# Designing an antibody Fv against a bacterial DUF2283 protein

The target, a bacterial DUF2283 domain-containing protein: MNIAYFKDMDSLYVEISPENPARSWEAHEGIVLNLSEDGRVVGIEIEKASQATNLDILKIGGFPGQIEIIDKNTSGSTH

The starting antibody Fv: VH: QVQLQESGPGLVKPSQTLSLTCSFSGFSFSSSYLLIGWIRQPSGKGLEWLAYIFGDDDKGYNPSLKSRLTISKDTSKNQVSLKITSVTAADTAVYFCARRYSSPKFYWGQGTLVTVSS VL: DIQMTQSTSSLSASVGDRVTITCRASQRLFNRLAWYQQKPGKAVKLLIYYVSTLQSGVPSRFSGSGSGTDYTLTISSLQQEDFATYFCQQSVRSPFTFGQGTKLEIK

The site is a set of target strands edged by loops and helical residues. It is rich in acids, including target D8, E26, E29, E45 and E47, while target F6 and M9 offer nonpolar surface and target K48 a positive charge. VH initially covers the side around target E29, E47 and K48. VL covers target F6, E45 and the stretch from N20 to S24, and both chains reach target D8 and M9.

Every structure here, and every effect of a sequence change, is computed rather than measured. Binder residues are marked VH or VL and numbered sequentially along each chain. Each mutant is built on and compared with the reference, the best design so far.

1. What does VH F54Y+S102H do in CDR-H2 and CDR-H3? It is predicted to diminish binding and is set aside. In the reference, VH F54 rests against target M9 and K48, and VH S102 hydrogen-bonds to target E26. Both new side chains are larger, but the mutant cannot be placed reliably, so its contacts do not show which is responsible.

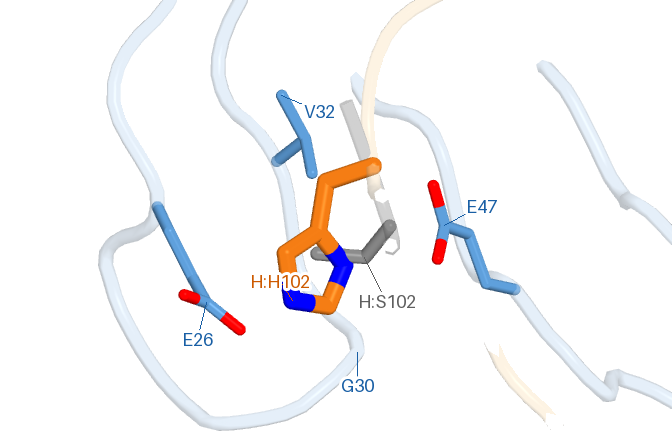
VH S102H near target E26, G30, V32 and E47, with the old side chain gray, the new one orange and target residues blue. These views use one predicted model apiece and draw its polar contacts as dashes; the text follows the consensus of the predictions, so the two can differ.

2. How does VL Y50L+S52G fare in CDR-L2? Predicted binding is about the same, and the reference stays. Leucine keeps the tyrosine's contact with target N34 but loses target S24 and a hydrogen bond to target E45. Glycine gives up a bond to the target P21 backbone. New packing of VL F30 against target Y13 may offset these losses.

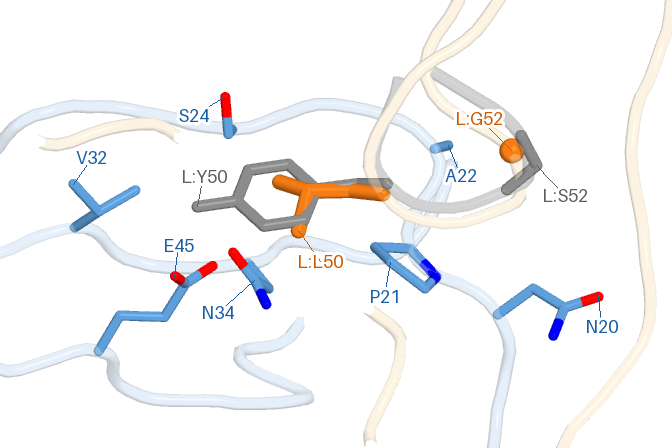
VL Y50L+S52G with target P21, A22, S24, N34 and E45.

3. What follows from VL F96A, in CDR-L3? This substitution is predicted to diminish binding and is dropped. The phenylalanine lies against target M9, a natural pairing of an aromatic ring with a flexible nonpolar chain. Alanine is probably too short to fill that space, though the mutant's position on the target is uncertain.

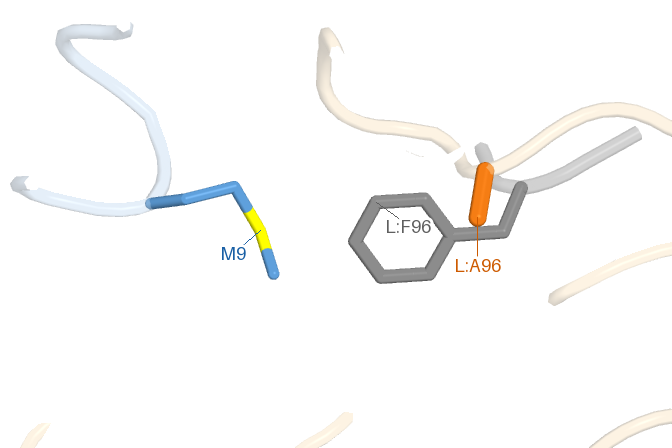
VL F96A beside target M9.

4. What about VH L34V + VL T53K, in CDR-H1 and CDR-L2? The pair is predicted to diminish binding, so the reference stands. VH L34 has no stable contact with the target, whereas VL T53 bonds to the target P21 backbone and sits against target A22 and R23. A long, positive lysine might fit poorly beside that arginine, but no dependable complex emerges to check this.

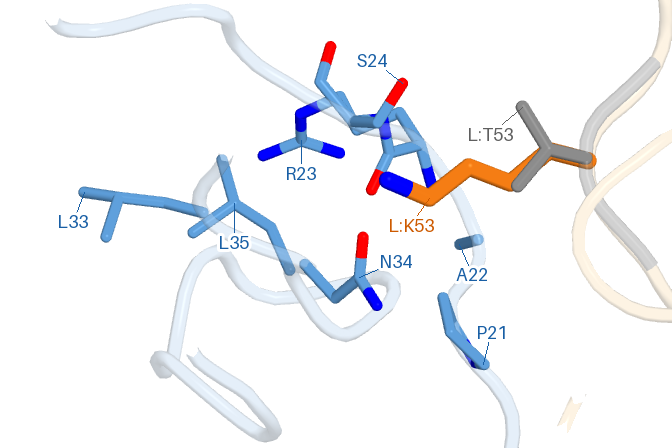
VL T53K laid onto the reference pose, near target P21, A22, R23 and S24.

5. How does the design respond to VL R32I+T53H, in CDR-L1 and CDR-L2? Binding is predicted to diminish, and neither substitution is kept. VL R32 touches target F6, hydrogen-bonds to target S11 and forms a salt bridge with target E45. Isoleucine can make neither polar interaction, and histidine puts a ring where threonine meets the target backbone. With the mutant's placement unresolved, either could matter.

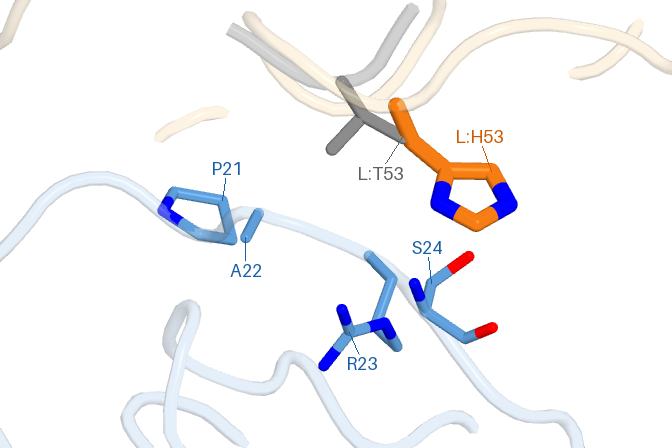
VL T53H with target P21, A22, R23 and S24.

6. What comes of VH S32M+S102H, in CDR-H1 and CDR-H3? It is predicted to boost binding and becomes the reference. VH M32 stays against target K48 and adds a backbone hydrogen bond to it. VH H102 bonds to both target E26 and E47 and lies against target V32, although VH Y101 loses contacts with target E26 and E29. A ring that donates hydrogen bonds plausibly suits this acidic patch. Neither substitution is isolated, but histidine's presence here casts suspicion on VH F54Y in mutant 1.

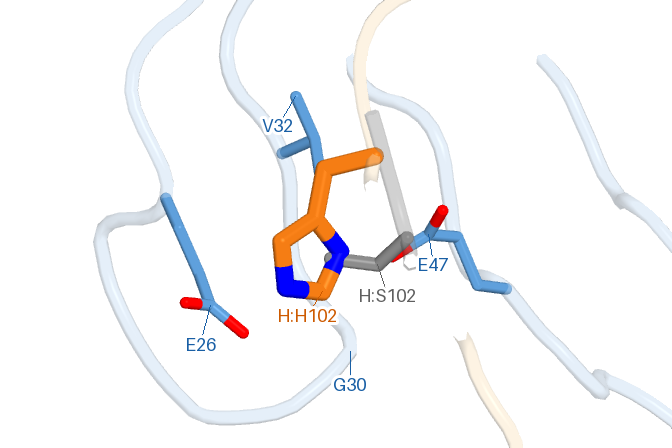
VH S102H among target E26, G30, V32 and E47.

7. Where does VH L34V + VL R93S, in CDR-H1 and CDR-L3, lead? The pair is predicted to boost binding, and both are carried forward. VL R93 only grazes target K7 and D8, while the serine hydrogen-bonds to target D8, suggesting that a short donor fits better here. VL S52 also gains a bond to target N20. VH V34 makes no lasting target contact, so any contribution is probably indirect.

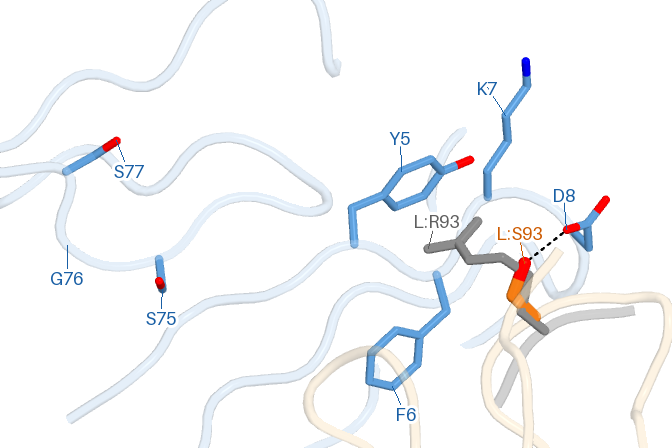
VL R93S near target F6, K7, D8 and S77.

8. What is the effect of VL N31S alone, in CDR-L1? It is predicted to boost binding and joins the reference. Asparagine bonds to the backbone of target P18 and E19. Serine bonds to target N20 instead, while staying against target N20 and P21. VL S52 loses its bond to target N20, and VL T53 its packing with target A22. The smaller side chain may simply fit this target loop more comfortably.

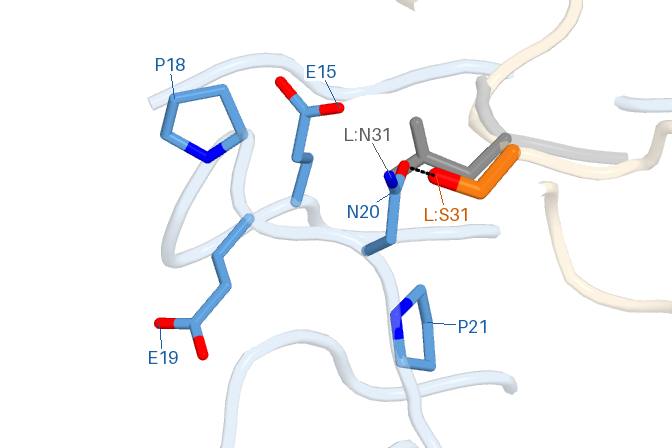
VL N31S beside target P18, E19, N20 and P21.

9. What happens with VH Y101D+S103R, both in CDR-H3? Binding is predicted to diminish sharply, and the mutant is discarded. Aspartate loses the tyrosine's faint contact with target E26, arginine only brushes target S24 as serine does, and VH R100 leaves target M9. These small shifts hardly explain the drop, though an added acid near target E26 may be repelled.

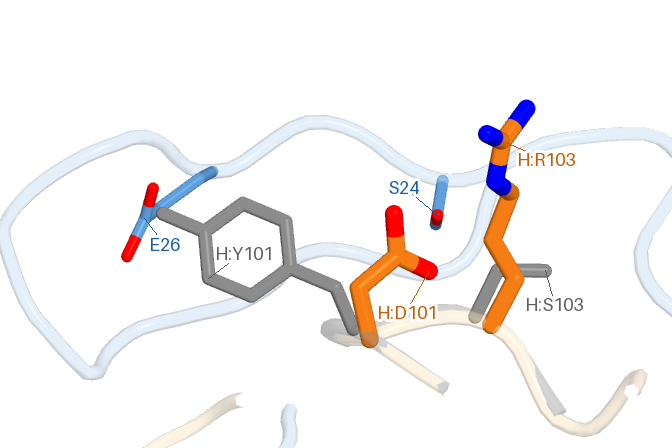
VH Y101D+S103R with target S24 and E26.

10. How does VH S30T+P104S, in CDR-H1 and CDR-H3, compare? It is predicted to boost binding and takes over as the reference. Neither position holds the target steadily, before or after, but their neighbors shift. VH Y101 gains a hydrogen bond to target E26, and VH S103 one to target E45. VH Y52 moves its packing from target D8 to M9, which VH L35 and R100 release. Removing proline may let CDR-H3 settle against the acids, although the threonine could also contribute.

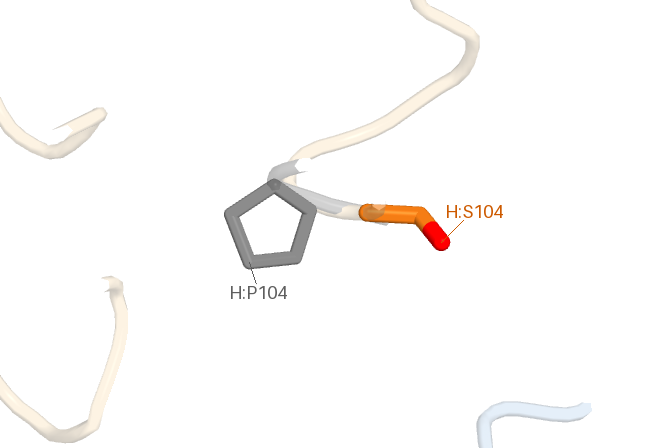
A close-up of VH P104S.

11. What does VH Y33H+Y52L bring to CDR-H1 and CDR-H2? It is predicted to diminish binding greatly and is rejected. VH Y33 spans target E29, G30, E47 and K48, of which histidine keeps only E47. Leucine loses both the bond from VH Y52 to the target D8 backbone and its contact with target M9. VH F54 also parts from target K48, and VL G66 from target N20. Gains at VH H102 apparently cannot replace the tyrosines' reach.

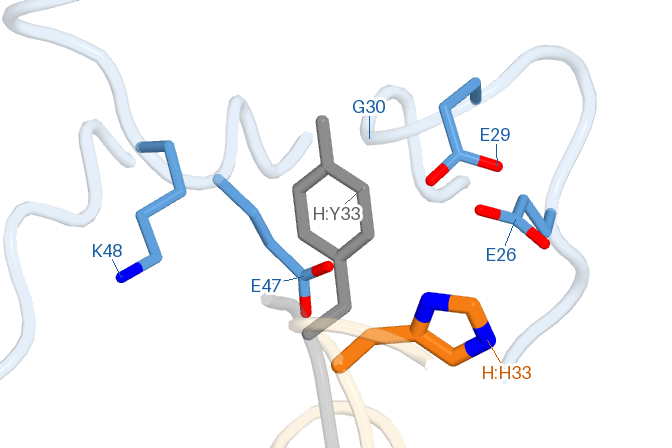
VH Y33H near target E29, G30, E47 and K48.

12. And VH H102N + VL T53Q, in CDR-H3 and CDR-L2? Predicted binding is essentially unchanged, so the reference remains. Asparagine preserves the hydrogen bond to target E26 and the packing with target V32 and E47, while glutamine still bonds to the target P21 backbone. The amides seem able to do much the same polar work as the residues they replace.

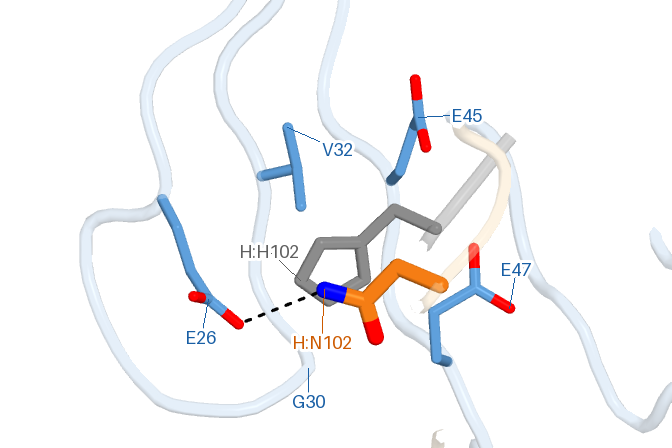
VH H102N with target E26, V32, E45 and E47.

13. What does the framework substitution VL Y49F do? It leaves predicted binding about level and is not adopted. Tyrosine has no persistent target contact and phenylalanine only skims target A22, so the hydroxyl appears to matter little.

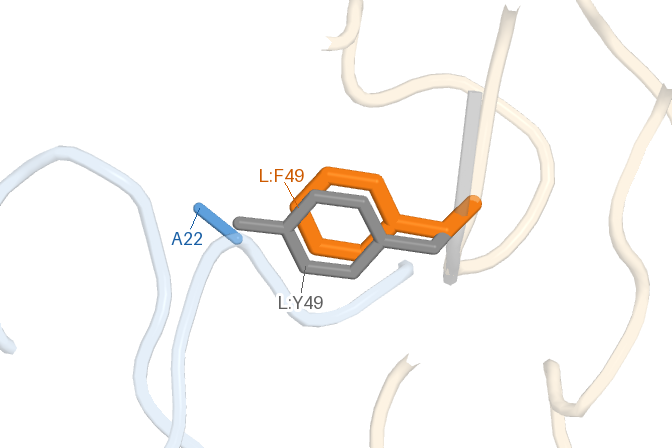
VL Y49F beside target A22.

14. How does VH H102Y + VL Q27N, in CDR-H3 and CDR-L1, turn out? It is predicted to diminish binding and is left behind. Tyrosine spreads over target H28, E29 and G30 and bonds to the target H28 backbone. However, histidine's bond to target E26 and contact with target E47 disappear, as does the bond from VH S103 to target E45. VL position 27 has no steady contact either way, so weaker engagement of those acids is the likelier cause.

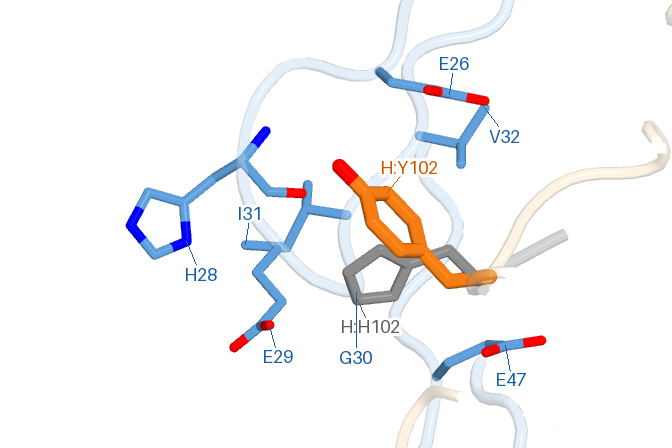
VH H102Y, with the old binder laid onto the new pose, near target E26, H28, E29 and E47.

15. What results from VL R28L+V51Y, in CDR-L1 and CDR-L2? Binding is predicted to diminish steeply, and the reference holds. VL R28 forms a salt bridge with target E15, which leucine cannot do. VL V51 sits against target N20, where tyrosine may be too bulky. Both explanations are tentative because the mutant has no trustworthy bound arrangement.

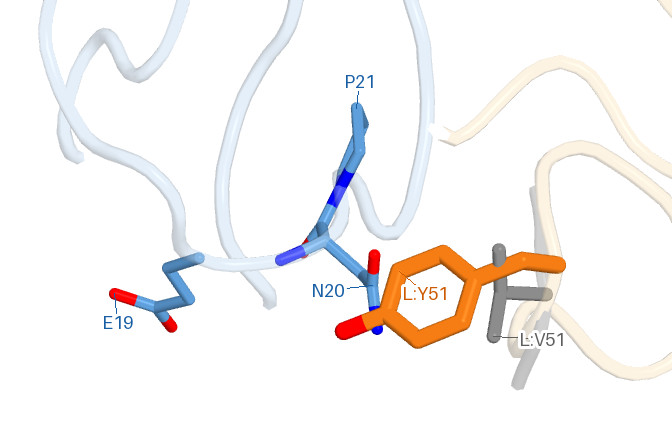
VL V51Y laid onto the reference pose, near target E19, N20 and P21.

16. What about VH Y33R+F54W, in CDR-H1 and CDR-H2? This mutant is predicted to diminish binding and is not kept. Arginine might seem suited to an acidic site, yet it only grazes target E26 and E47 and gives up the tyrosine's broad packing. Tryptophan retains target M9 but loses target K48. Contacts of VH M32 with target Q51 and VL G66 with target N20 also go. Shape may count for more than charge here.

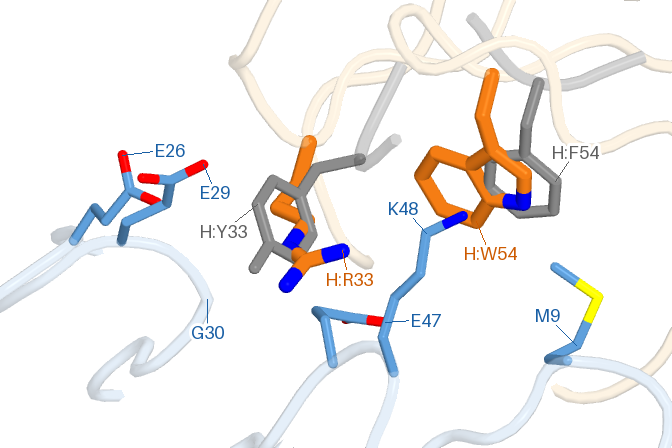
VH Y33R+F54W with target M9, E26, E47 and K48.

17. How does VH Y33N + VL R32Y, in CDR-H1 and CDR-L1, perform? It is predicted to diminish binding severely and is set aside. In the reference, VL R32 lies against target Y13, bonds to target N34 and pairs with target E45. Tyrosine removes that positive charge, while asparagine removes the broad ring of VH Y33. The mutant cannot be positioned with confidence, and the two effects cannot be separated.

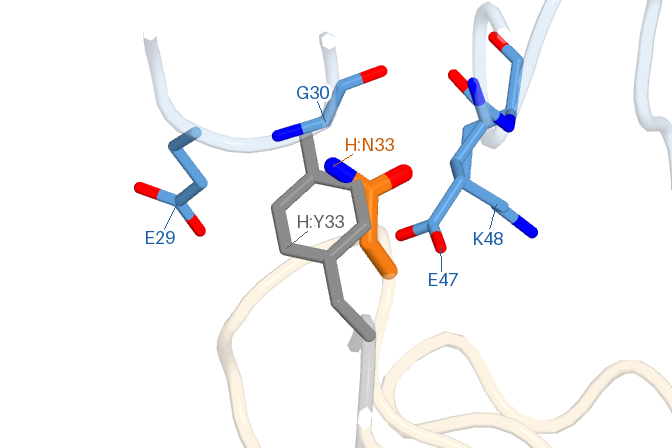
VH Y33N near target E29, G30, E47 and K48.

The best design overall is mutant 10, which carries VH S30T+S32M+L34V+S102H+P104S and VL N31S+R93S. Together these substitutions are predicted to boost binding greatly over the start, and the interface is modelled with confidence.

Its sequence: VH: QVQLQESGPGLVKPSQTLSLTCSFSGFSFTSMYVLIGWIRQPSGKGLEWLAYIFGDDDKGYNPSLKSRLTISKDTSKNQVSLKITSVTAADTAVYFCARRYHSSKFYWGQGTLVTVSS VL: DIQMTQSTSSLSASVGDRVTITCRASQRLFSRLAWYQQKPGKAVKLLIYYVSTLQSGVPSRFSGSGSGTDYTLTISSLQQEDFATYFCQQSVSSPFTFGQGTKLEIK

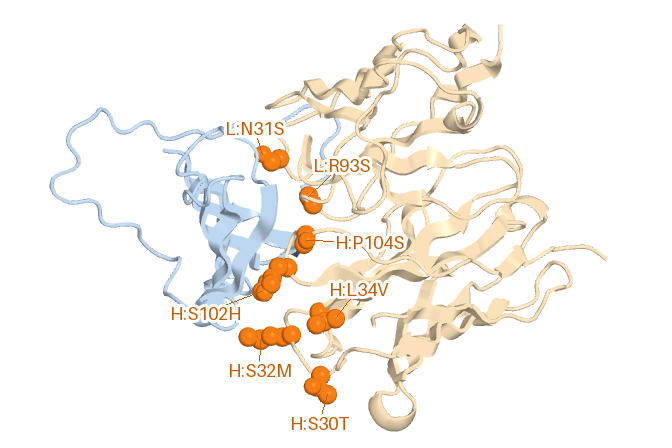
The whole final complex, with the target pale blue, the binder pale orange and side chains that differ from the start as orange spheres.

What does this target want from a binder? The predictions favor aromatic packing: VH Y33 across target E29, G30, E47 and K48; VH Y52, VH F54 and VL F96 around target M9; and VL F30 over target F6 and Y13. They also favor well-placed partners for the charges. VL R28 and R32 pair with target E15 and E45, and VH D58 with target K48. Histidine, or apparently asparagine, at VH 102 bonds to target E26, while small serines at VH 103, VL 93 and VL 31 bond to target E45, D8 and N20, respectively.

The predictions disfavor cutting VL F96 down to alanine. Less certainly, since the substitutions come in pairs, they disfavor replacing VH Y33, Y52 or F54, removing the salt-bridging VL arginines, and placing an acid at VH 101 or tyrosine at VH 102.